# Antibody Fv mutations against a DUF4926 domain-containing protein

The target is a DUF4926 domain-containing protein from Alteromonadales.

Target sequence: MKQYSVVKVISLNKKFIYSENSFGSRVPQVGDIGTIVEVYDGAFDIECSDENGVTIWLEVFEPSDGGLELLYI

Starting Fv, numbered sequentially along each chain: VH: QVQLVQSGAEVKKPGSSVKVSCKASGGFTKDDSISWVRQAPGQGLEWMGRIKPYYGLTNYAQKFQGRVTITADKSTSTAYMELSSLRSEDTAVYYCARPALPPPPFRGVFNYWGQGTLVTVSS VL: DIQMTQSPSSVSASVGDRVTITCRASQGIINMLAWYQQTPGKAPKLLIYAASNLESGVPSRFSGSGSGTDFTLTISSLQPEDFATYYCQQNFETPYTFGPGTKVDIK

In silico complex, binder last:
Amino acid sequence: MKQYSVVKVISLNKKFIYSENSFGSRVPQVGDIGTIVEVYDGAFDIECSDENGVTIWLEVFEPSDGGLELLYI
Amino acid sequence: QVQLVQSGAEVKKPGSSVKVSCKASGGFTKDDSISWVRQAPGQGLEWMGRIKPYYGLTNYAQKFQGRVTITADKSTSTAYMELSSLRSEDTAVYYCARPALPPPPFRGVFNYWGQGTLVTVSS
Amino acid sequence: DIQMTQSPSSVSASVGDRVTITCRASQGIINMLAWYQQTPGKAPKLLIYAASNLESGVPSRFSGSGSGTDFTLTISSLQPEDFATYYCQQNFETPYTFGPGTKVDIK
């Protein structure tokens, strides 16, 4: 998986918190499709958007936070 | 409102290390990142790497991998860049820089800059 | 790494002139390009992001255009305070890279 890979959330092991400082409208859910927008040492920054390109959530995923299925690069 | 204040100028010998600080007014949110960009005298700008302070996550330009370490202290709202094994060609002004929120459209775009820190490496 | 080039390397112009600076990326970057102004002894100042969006507080005489690999910064009517060096920068992928700069001198 690399920057701009498209992934599906297949499991969640972390309770993500939606707050006033959160970008978007809700937390990640199993089945969401997102794009890796940044790659860090040991983590991904993933963005899930609706059909109009409006961001639903933007979250950091570390390897322990959940399972991701690569859909395409 | 957003201000980045850097530590003062330094003179260093070849082979030594330098650590430059960058204090961000207003603290760090989970979406904030701090980048370090340098500029040698009379030359252009060179991105060195970044940190997401909330997570402690880093990304370095390959040219600096193994010599640069970027860290942050959330309790003092301060990021640090340490460059080791200094050479004369490392003489430059070192800037910290910060995107505006939200990302997007500002991811990797530098809205706010520190005043710069001159590091001189001489024998 | 994505290499950024700029043309011209320098230009001398009079107050009121239209100045055009070009920037080229070594591969497609969509619209992920920013422009900065830097005066001597100061940090860069963001002018344009996403190729064409004016940063808050930047005068409307500055405009940006382009997509893909070819981008342009235009100053529609040069003012004395516009004496500076201008840099483009791609934010498509790390390492983020800057163009070599274009120096604008006022006659």
């Amino acid at each position: 998986m690399k920057q701009y890979s498209v992934v599906k959330v297949i499991s969640l092991n972390k309770k993500f918190i939606y707050s006033e400082n959160s970008f978007g409208s809700r937390v990640p859910q199993v089945g969401d499709i997102g794009t890796i927008v940044e790659v860090y040492d040991g983590a991904f920054d993933i963005e899930c958007s609706d059909e109009n390109g409006v961001t639903i959530w933007l979250e950091v995923f570390e390897p322990s936070d959940g399972g991701l299925e690569l859909l395409y690069i | 409102q957003v201000q980045l204040v850097q530590s003062g100028a330094e003179v260093k010998k070849p082979g030594s290390s330098v650590k430059v600080s960058c204090k961000a007014s207003g603290g760090f949110t989970k979406d904030d990142s701090i980048s370090w960009v340098r500029q040698a005298p009379g030359q252009g700008l060179e991105w060195m790497g970044r940190i997401k302070p909330y997570y402690g996550l880093t990304n370095y330009a390959q040219k600096f991998q193994g010599r640069v370490t970027i860290t942050a202290d959330k309790s003092t709202s301060t990021a640090y860049m340490e460059l080791s094994s200094l050479r004369s060609e490392d003489t430059a002004v070192y800037y910290c820089a910060r995107p505006a929120l939200p990302p997007p459209p500002f991811r990797g775009v530098f809205n706010y800059w520190g005043q710069g820190t001159l590091v001189t490496v001489s024998s | 790494d994505i290499q950024m080039t700029q043309s011209p390397s320098s230009v001398s112009a009079s107050v009121g002139d239209r100045v055009t600076i070009t920037c080229r990326a070594s591969q497609g970057i969509i619209n992920m390009l920013a422009w900065y102004q830097q005066t001597p002894g100061k940090a860069p100042k963001l002018l344009i992001y996403a190729a064409s969006n004016l940063e808050s507080g930047v005068p409307s005489r500055f405009s940006g255009s382009g997509s893909g690999t070819d981008f342009t910064l235009t100053i529609s009517s040069l003012q004395p305070e516009d004496f500076a060096t201008y840099y483009c920068q791609q934010n498509f992928e790390t390492p983020y890279t800057f163009g070599p700069g274009t120096k604008v001198d006022i006659k």

Every structure and binding outcome here comes from prediction, and none from measurement.

## The heavy-chain loops and target Phe23

The first mutant carries aspartate in place of heavy-chain Lys52, phenylalanine in place of heavy-chain Pro102 and isoleucine in place of heavy-chain Pro104. It scores far below the starting design, which remains the template for further mutation. In the template, Lys52 forms a salt bridge with target Asp45 and lies against Tyr40 and Val60, while both prolines meet target Phe23. The mutant cannot be placed reliably, so repulsion from Asp45 is only a possible cause.

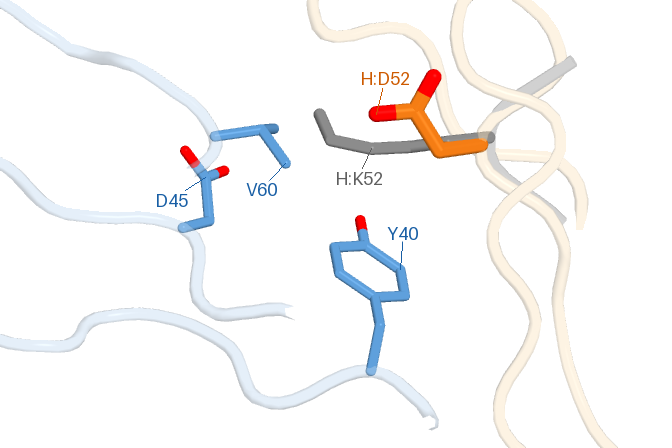
Aspartate (orange) in place of heavy-chain Lys52 (gray), with target Tyr40, Asp45 and Val60 (blue). Throughout, dashed lines are the polar contacts of just the one model drawn; the text counts only contacts that most of the models share.

With threonine in place of heavy-chain Lys30 and valine in place of light-chain Glu93, the Fv greatly underperforms the template in silico. Lys30 pairs with target Glu59, whereas Glu93 only grazes target Gln3. Losing the salt bridge seems the likelier cost, although the new binding geometry is uncertain.

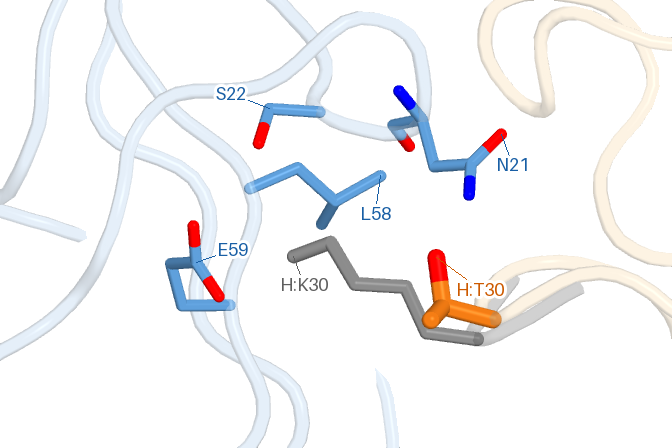
Threonine in place of heavy-chain Lys30, with target Leu58 and Glu59.

Serine in place of heavy-chain Asp31, leucine in place of heavy-chain Pro103 and aspartate in place of light-chain Phe92 together score about level with the template and are not kept. Leucine extends the proline's contact with target Leu58 to Phe23, Glu47 and Thr55. Ser31 makes only marginal contact, like the aspartate before it, and Asp92 gives up packing and a backbone hydrogen bond with target Tyr4. Gains and losses may cancel.

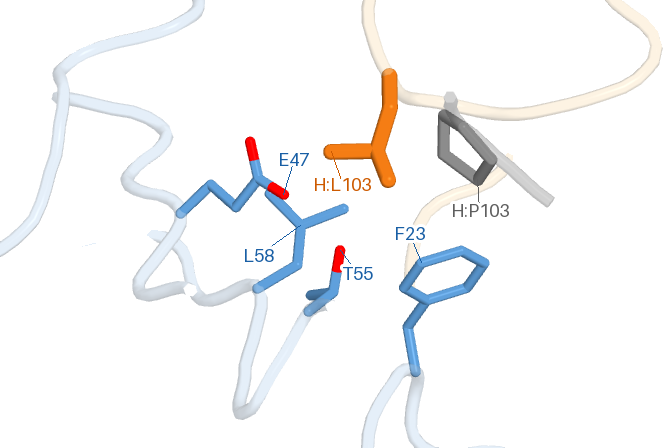
Leucine in place of heavy-chain Pro103, with target Phe23, Glu47, Thr55 and Leu58.

A heavy-chain mutant with tyrosine in place of Asp31 and leucine in place of Pro103 scores above the template and replaces it. Where aspartate skims the surface, Tyr31 rests against target Ser22, Phe23 and Leu58 and hydrogen-bonds to the Phe23 backbone. Leu103 also covers Phe23 and Leu58. Fuller burial of this hydrophobic patch probably explains the gain, though neither mutation is tested alone.

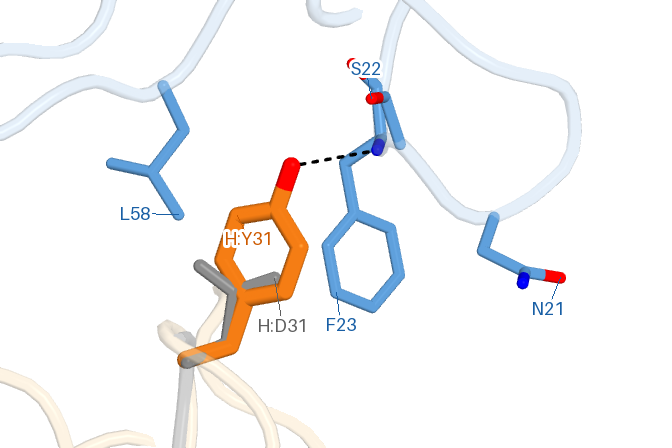
Tyrosine in place of heavy-chain Asp31, with target Ser22, Phe23 and Leu58.

## The target strands bearing Glu38, Tyr40 and Val60

Proline in place of both heavy-chain Leu101 and Arg107 gives a mutant that scores far below the new template. Pro107 still touches target Glu38 but cannot reproduce arginine's salt bridges to Glu38 and Asp45. Heavy-chain positions 101 and 102 also lose their packing against target Phe23. Both the missing charge and a constrained loop backbone could contribute.

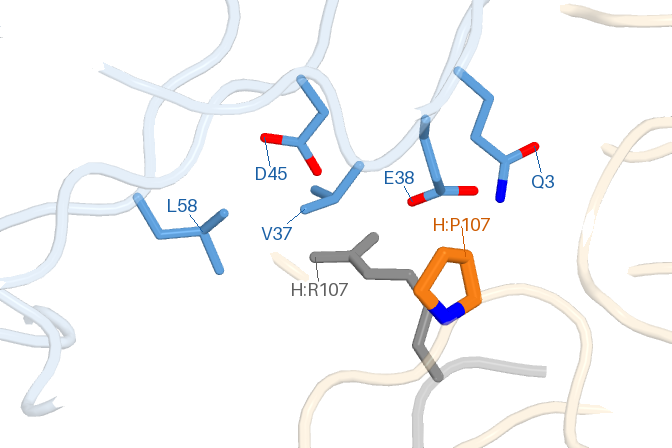
Proline in place of heavy-chain Arg107, with target Val37, Glu38 and Asp45.

Putting phenylalanine in place of both heavy-chain Tyr31 and Leu57 makes the Fv underperform in silico. Phe57 keeps leucine's contacts with target Tyr40 and Ala43 and adds Val60 and Glu62. Phe31 trades target Ser22 for Glu59 and Val60 and, lacking a hydroxyl, loses the hydrogen bond to Phe23. The wider packing apparently does not make up for what is lost.

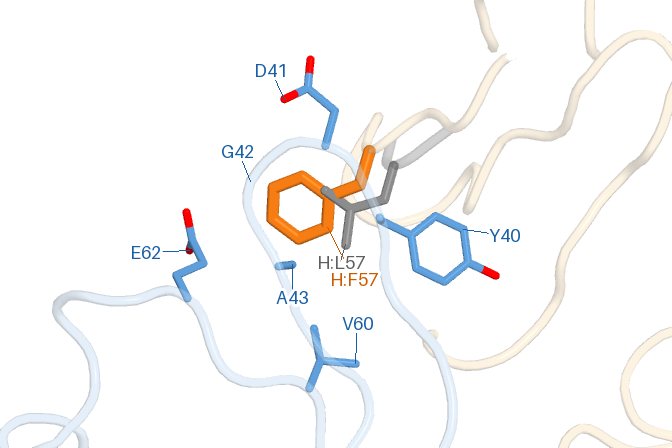
Phenylalanine in place of heavy-chain Leu57, with target Tyr40, Ala43, Val60 and Glu62.

The next heavy-chain mutant has arginine in place of both Tyr55 and Thr58, and tyrosine in place of Leu103. It scores far below the template. Arg55 stays on target Val60 and gains salt bridges to Glu62 and Asp65, but approaches the positive Lys14. Position 58 remains peripheral, and Tyr103 holds target Phe23 while losing Leu58. Repulsion and poorer packing may outweigh the new charge pairs.

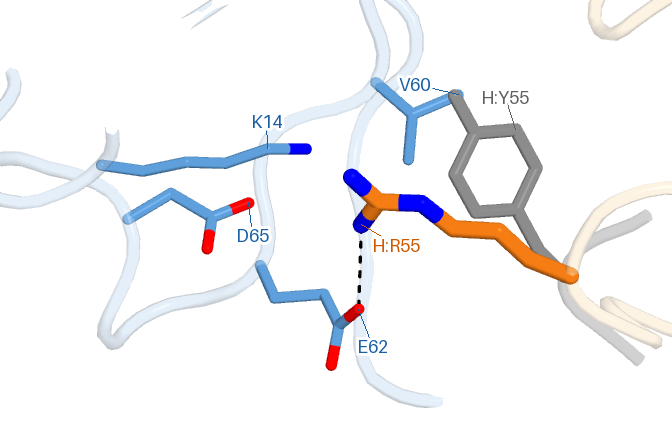
Arginine in place of heavy-chain Tyr55, with target Lys14, Val60, Glu62 and Asp65.

Combining isoleucine in place of heavy-chain Tyr31, lysine in place of heavy-chain Arg50 and tyrosine in place of light-chain Glu93 yields a score below the template's. Ile31 covers target Phe23 and Leu58 without the hydrogen bond or the Ser22 contact. Lys50 preserves the salt bridge to target Glu38 but not the packing against it. Tyr93 settles onto target Gln3 and Tyr4, seemingly too little to compensate.

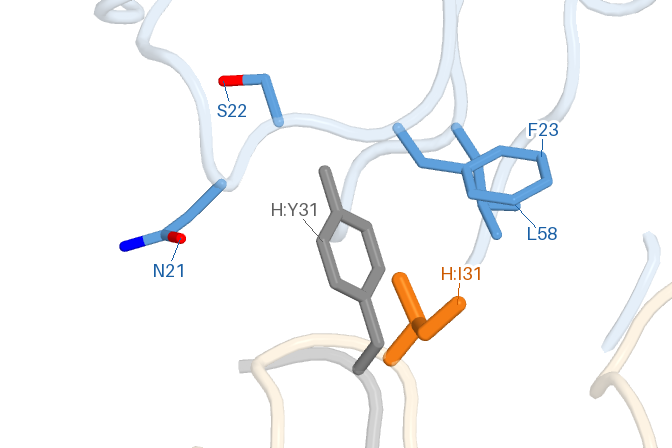
Isoleucine in place of heavy-chain Tyr31, with target Ser22, Phe23 and Leu58.

When the heavy chain has tryptophan in place of Tyr31, valine in place of Asn59 and isoleucine in place of Arg107, the Fv underperforms by a wide margin in silico. Trp31 reaches target Glu59 and Val60 but loses Ser22 and the Phe23 hydrogen bond, while Val59 stays against target Tyr40. Ile107 retains packing with target Val37 and Glu38 without the salt bridges. As with proline there, this suggests that the acidic site needs a positive charge.

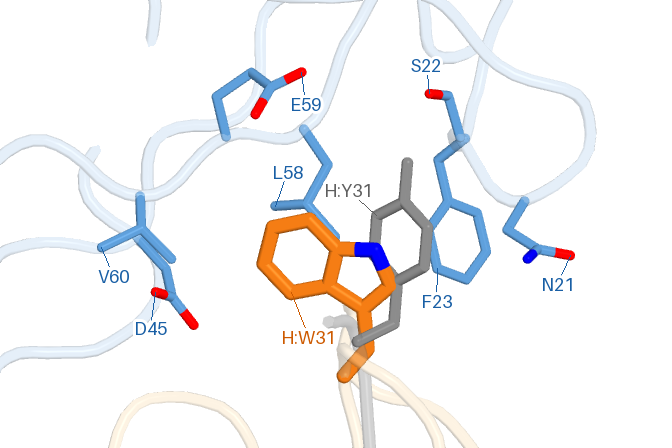
Tryptophan in place of heavy-chain Tyr31, with target Phe23, Leu58, Glu59 and Val60.

Arginine in place of Lys30, aspartate in place of Leu57 and valine in place of Leu103, all heavy-chain mutations, score far below the template. No dependable complex is predicted. Arginine keeps the charge that pairs with target Glu59, and valine remains hydrophobic. Aspartate is the sharpest change, and may be costly where leucine lies against target Tyr40 and Ala43, near the acidic Asp41.

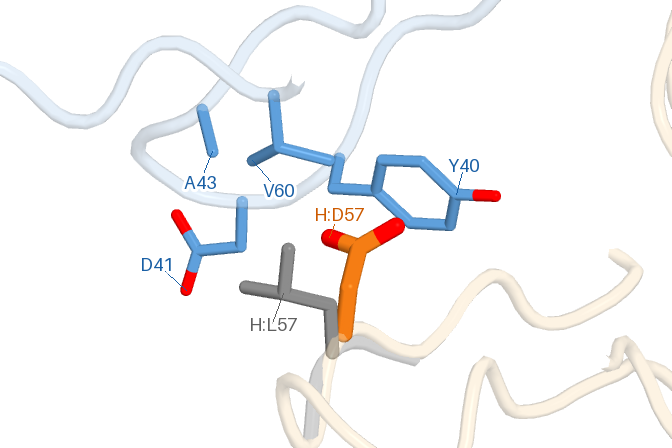
Aspartate in place of heavy-chain Leu57, overlaid on the template's pose, with target Tyr40, Asp41 and Ala43.

With phenylalanine in place of heavy-chain Tyr31 and serine in place of heavy-chain Leu57, the mutant strongly underperforms in silico. Its position on the target is unresolved. It differs from the earlier double-phenylalanine mutant only at position 57 and falls further, which suggests that target Tyr40 and Ala43 prefer a hydrophobic partner to a small polar one.

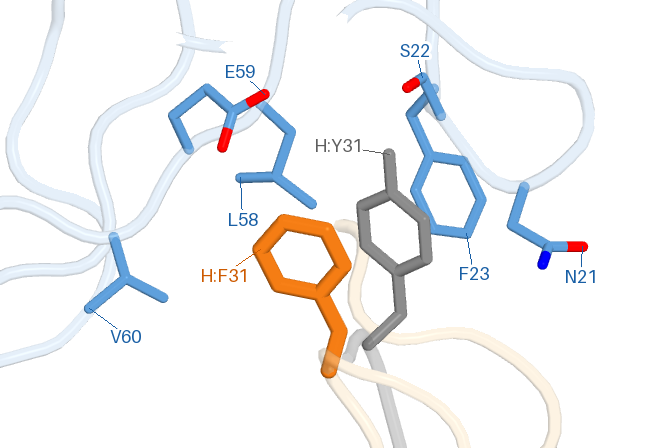
Phenylalanine in place of heavy-chain Tyr31, with target Ser22, Phe23 and Leu58.

Another mutant has glycine in place of heavy-chain Arg50, valine in place of heavy-chain Tyr55 and aspartate in place of light-chain Thr94, and scores below the template. The Arg50 salt bridge to target Glu38 disappears, as does the Tyr55 contact with target Val60. Asp94 gains a backbone hydrogen bond to target Gln3 but brings negative charge near Glu38. A poorer charge match is a plausible cause, despite new hydrogen bonds from heavy-chain Asn59.

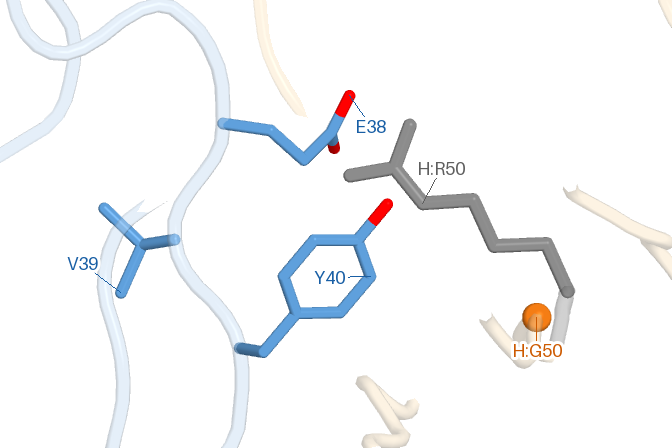
Glycine in place of heavy-chain Arg50, with target Glu38, Val39 and Tyr40.

## Target Ser22, Phe23 and their surroundings

Histidine in place of Lys30, asparagine in place of Lys52 and tyrosine in place of Asn59 make a heavy-chain mutant that scores far below the template. The lysines' salt bridges to target Glu59 and Asp45 are gone, and position 59 no longer rests on target Tyr40. The unchanged heavy-chain Tyr31 also loses its Ser22 contact and Phe23 hydrogen bond, so the cost may spread beyond the mutated sites.

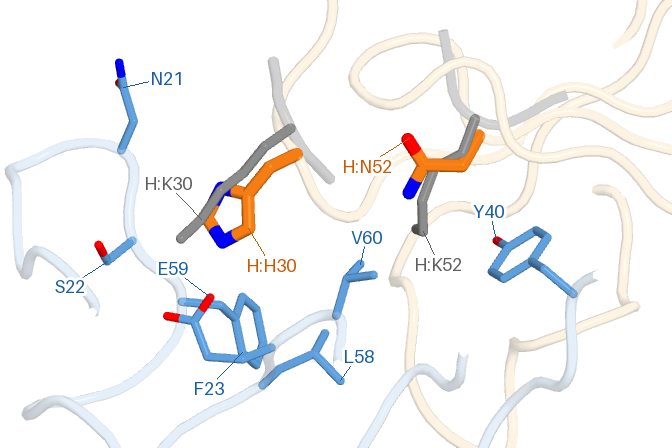
Asparagine in place of heavy-chain Lys52 and histidine in place of heavy-chain Lys30, with target Tyr40, Glu59 and Val60.

Given threonine in place of heavy-chain Tyr31, glycine in place of heavy-chain Asn59 and lysine in place of light-chain Phe92, the Fv underperforms in silico. Thr31 only brushes target Leu58, and Gly59 leaves target Tyr40. Lys92 makes backbone hydrogen bonds to target Gln3 and Tyr4 but lacks the ring's packing against Tyr4. Reduced coverage across these sites probably accounts for the decline.

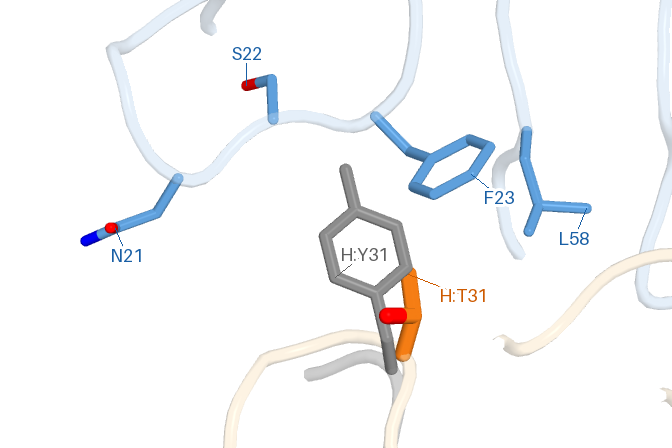
Threonine in place of heavy-chain Tyr31, with target Ser22, Phe23 and Leu58.

A mutant with glycine in place of heavy-chain Leu101, glutamine in place of heavy-chain Phe106 and serine in place of light-chain Asn53 outperforms the template in silico and is kept. Direct contacts do not explain this: none of the new residues engages the target consistently, and the Leu101 contact with target Phe23 is lost. Elsewhere, heavy-chain Leu103 and Pro104 reach target Thr55 and Val37, respectively, and heavy-chain Asn59 regains its original hydrogen bond to the target Val39 backbone. Glycine may let CDR-H3 settle differently, but its effect is not isolated.

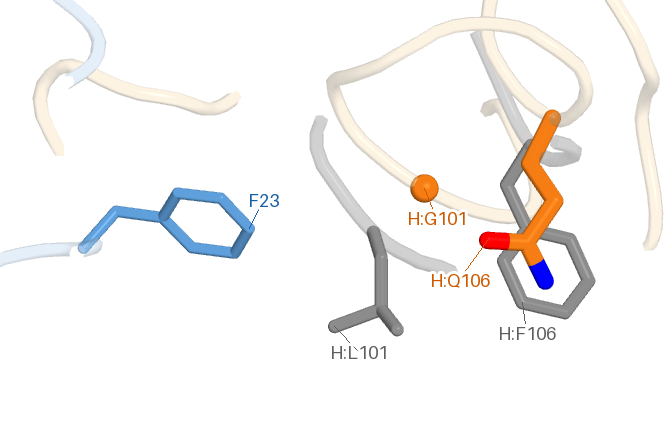
Glycine in place of heavy-chain Leu101 and glutamine in place of heavy-chain Phe106, with target Phe23.

## The whole interface

The best design carries heavy-chain Tyr31, Gly101, Leu103 and Gln106 and light-chain Ser53. It scores far above the starting Fv, and its interface is predicted with moderate confidence.

Final sequence: VH: QVQLVQSGAEVKKPGSSVKVSCKASGGFTKYDSISWVRQAPGQGLEWMGRIKPYYGLTNYAQKFQGRVTITADKSTSTAYMELSSLRSEDTAVYYCARPAGPLPPQRGVFNYWGQGTLVTVSS VL: DIQMTQSPSSVSASVGDRVTITCRASQGIINMLAWYQQTPGKAPKLLIYAASSLESGVPSRFSGSGSGTDFTLTISSLQPEDFATYYCQQNFETPYTFGPGTKVDIK

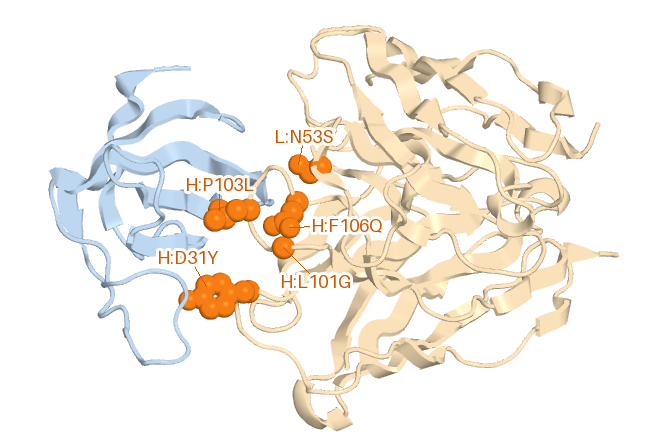
The final complex, with the target pale blue, the Fv pale orange and side chains that differ from the start as orange spheres.

The predictions favor positive side chains facing the target's acidic residues: heavy-chain Lys30 at Glu59, Arg50 at Glu38, Lys52 at Asp45, and Arg107 at both Glu38 and Asp45. They also favor covering target Phe23 and Leu58 with the nonpolar heavy-chain Pro102 and Leu103 and with Tyr31, which combines a ring with a hydrogen bond. Heavy-chain Leu57 suits target Tyr40 and Ala43, while the aromatic heavy-chain Tyr55 and light-chain Phe92 suit target Val60 and Tyr4, respectively.

The predictions disfavor removing those positive charges, placing acidic groups beside the target's own, making heavy-chain position 57 small and polar, or replacing heavy-chain Tyr31. Because every mutant combines mutations, these preferences remain inferences, and added contact alone does not ensure stronger predicted binding.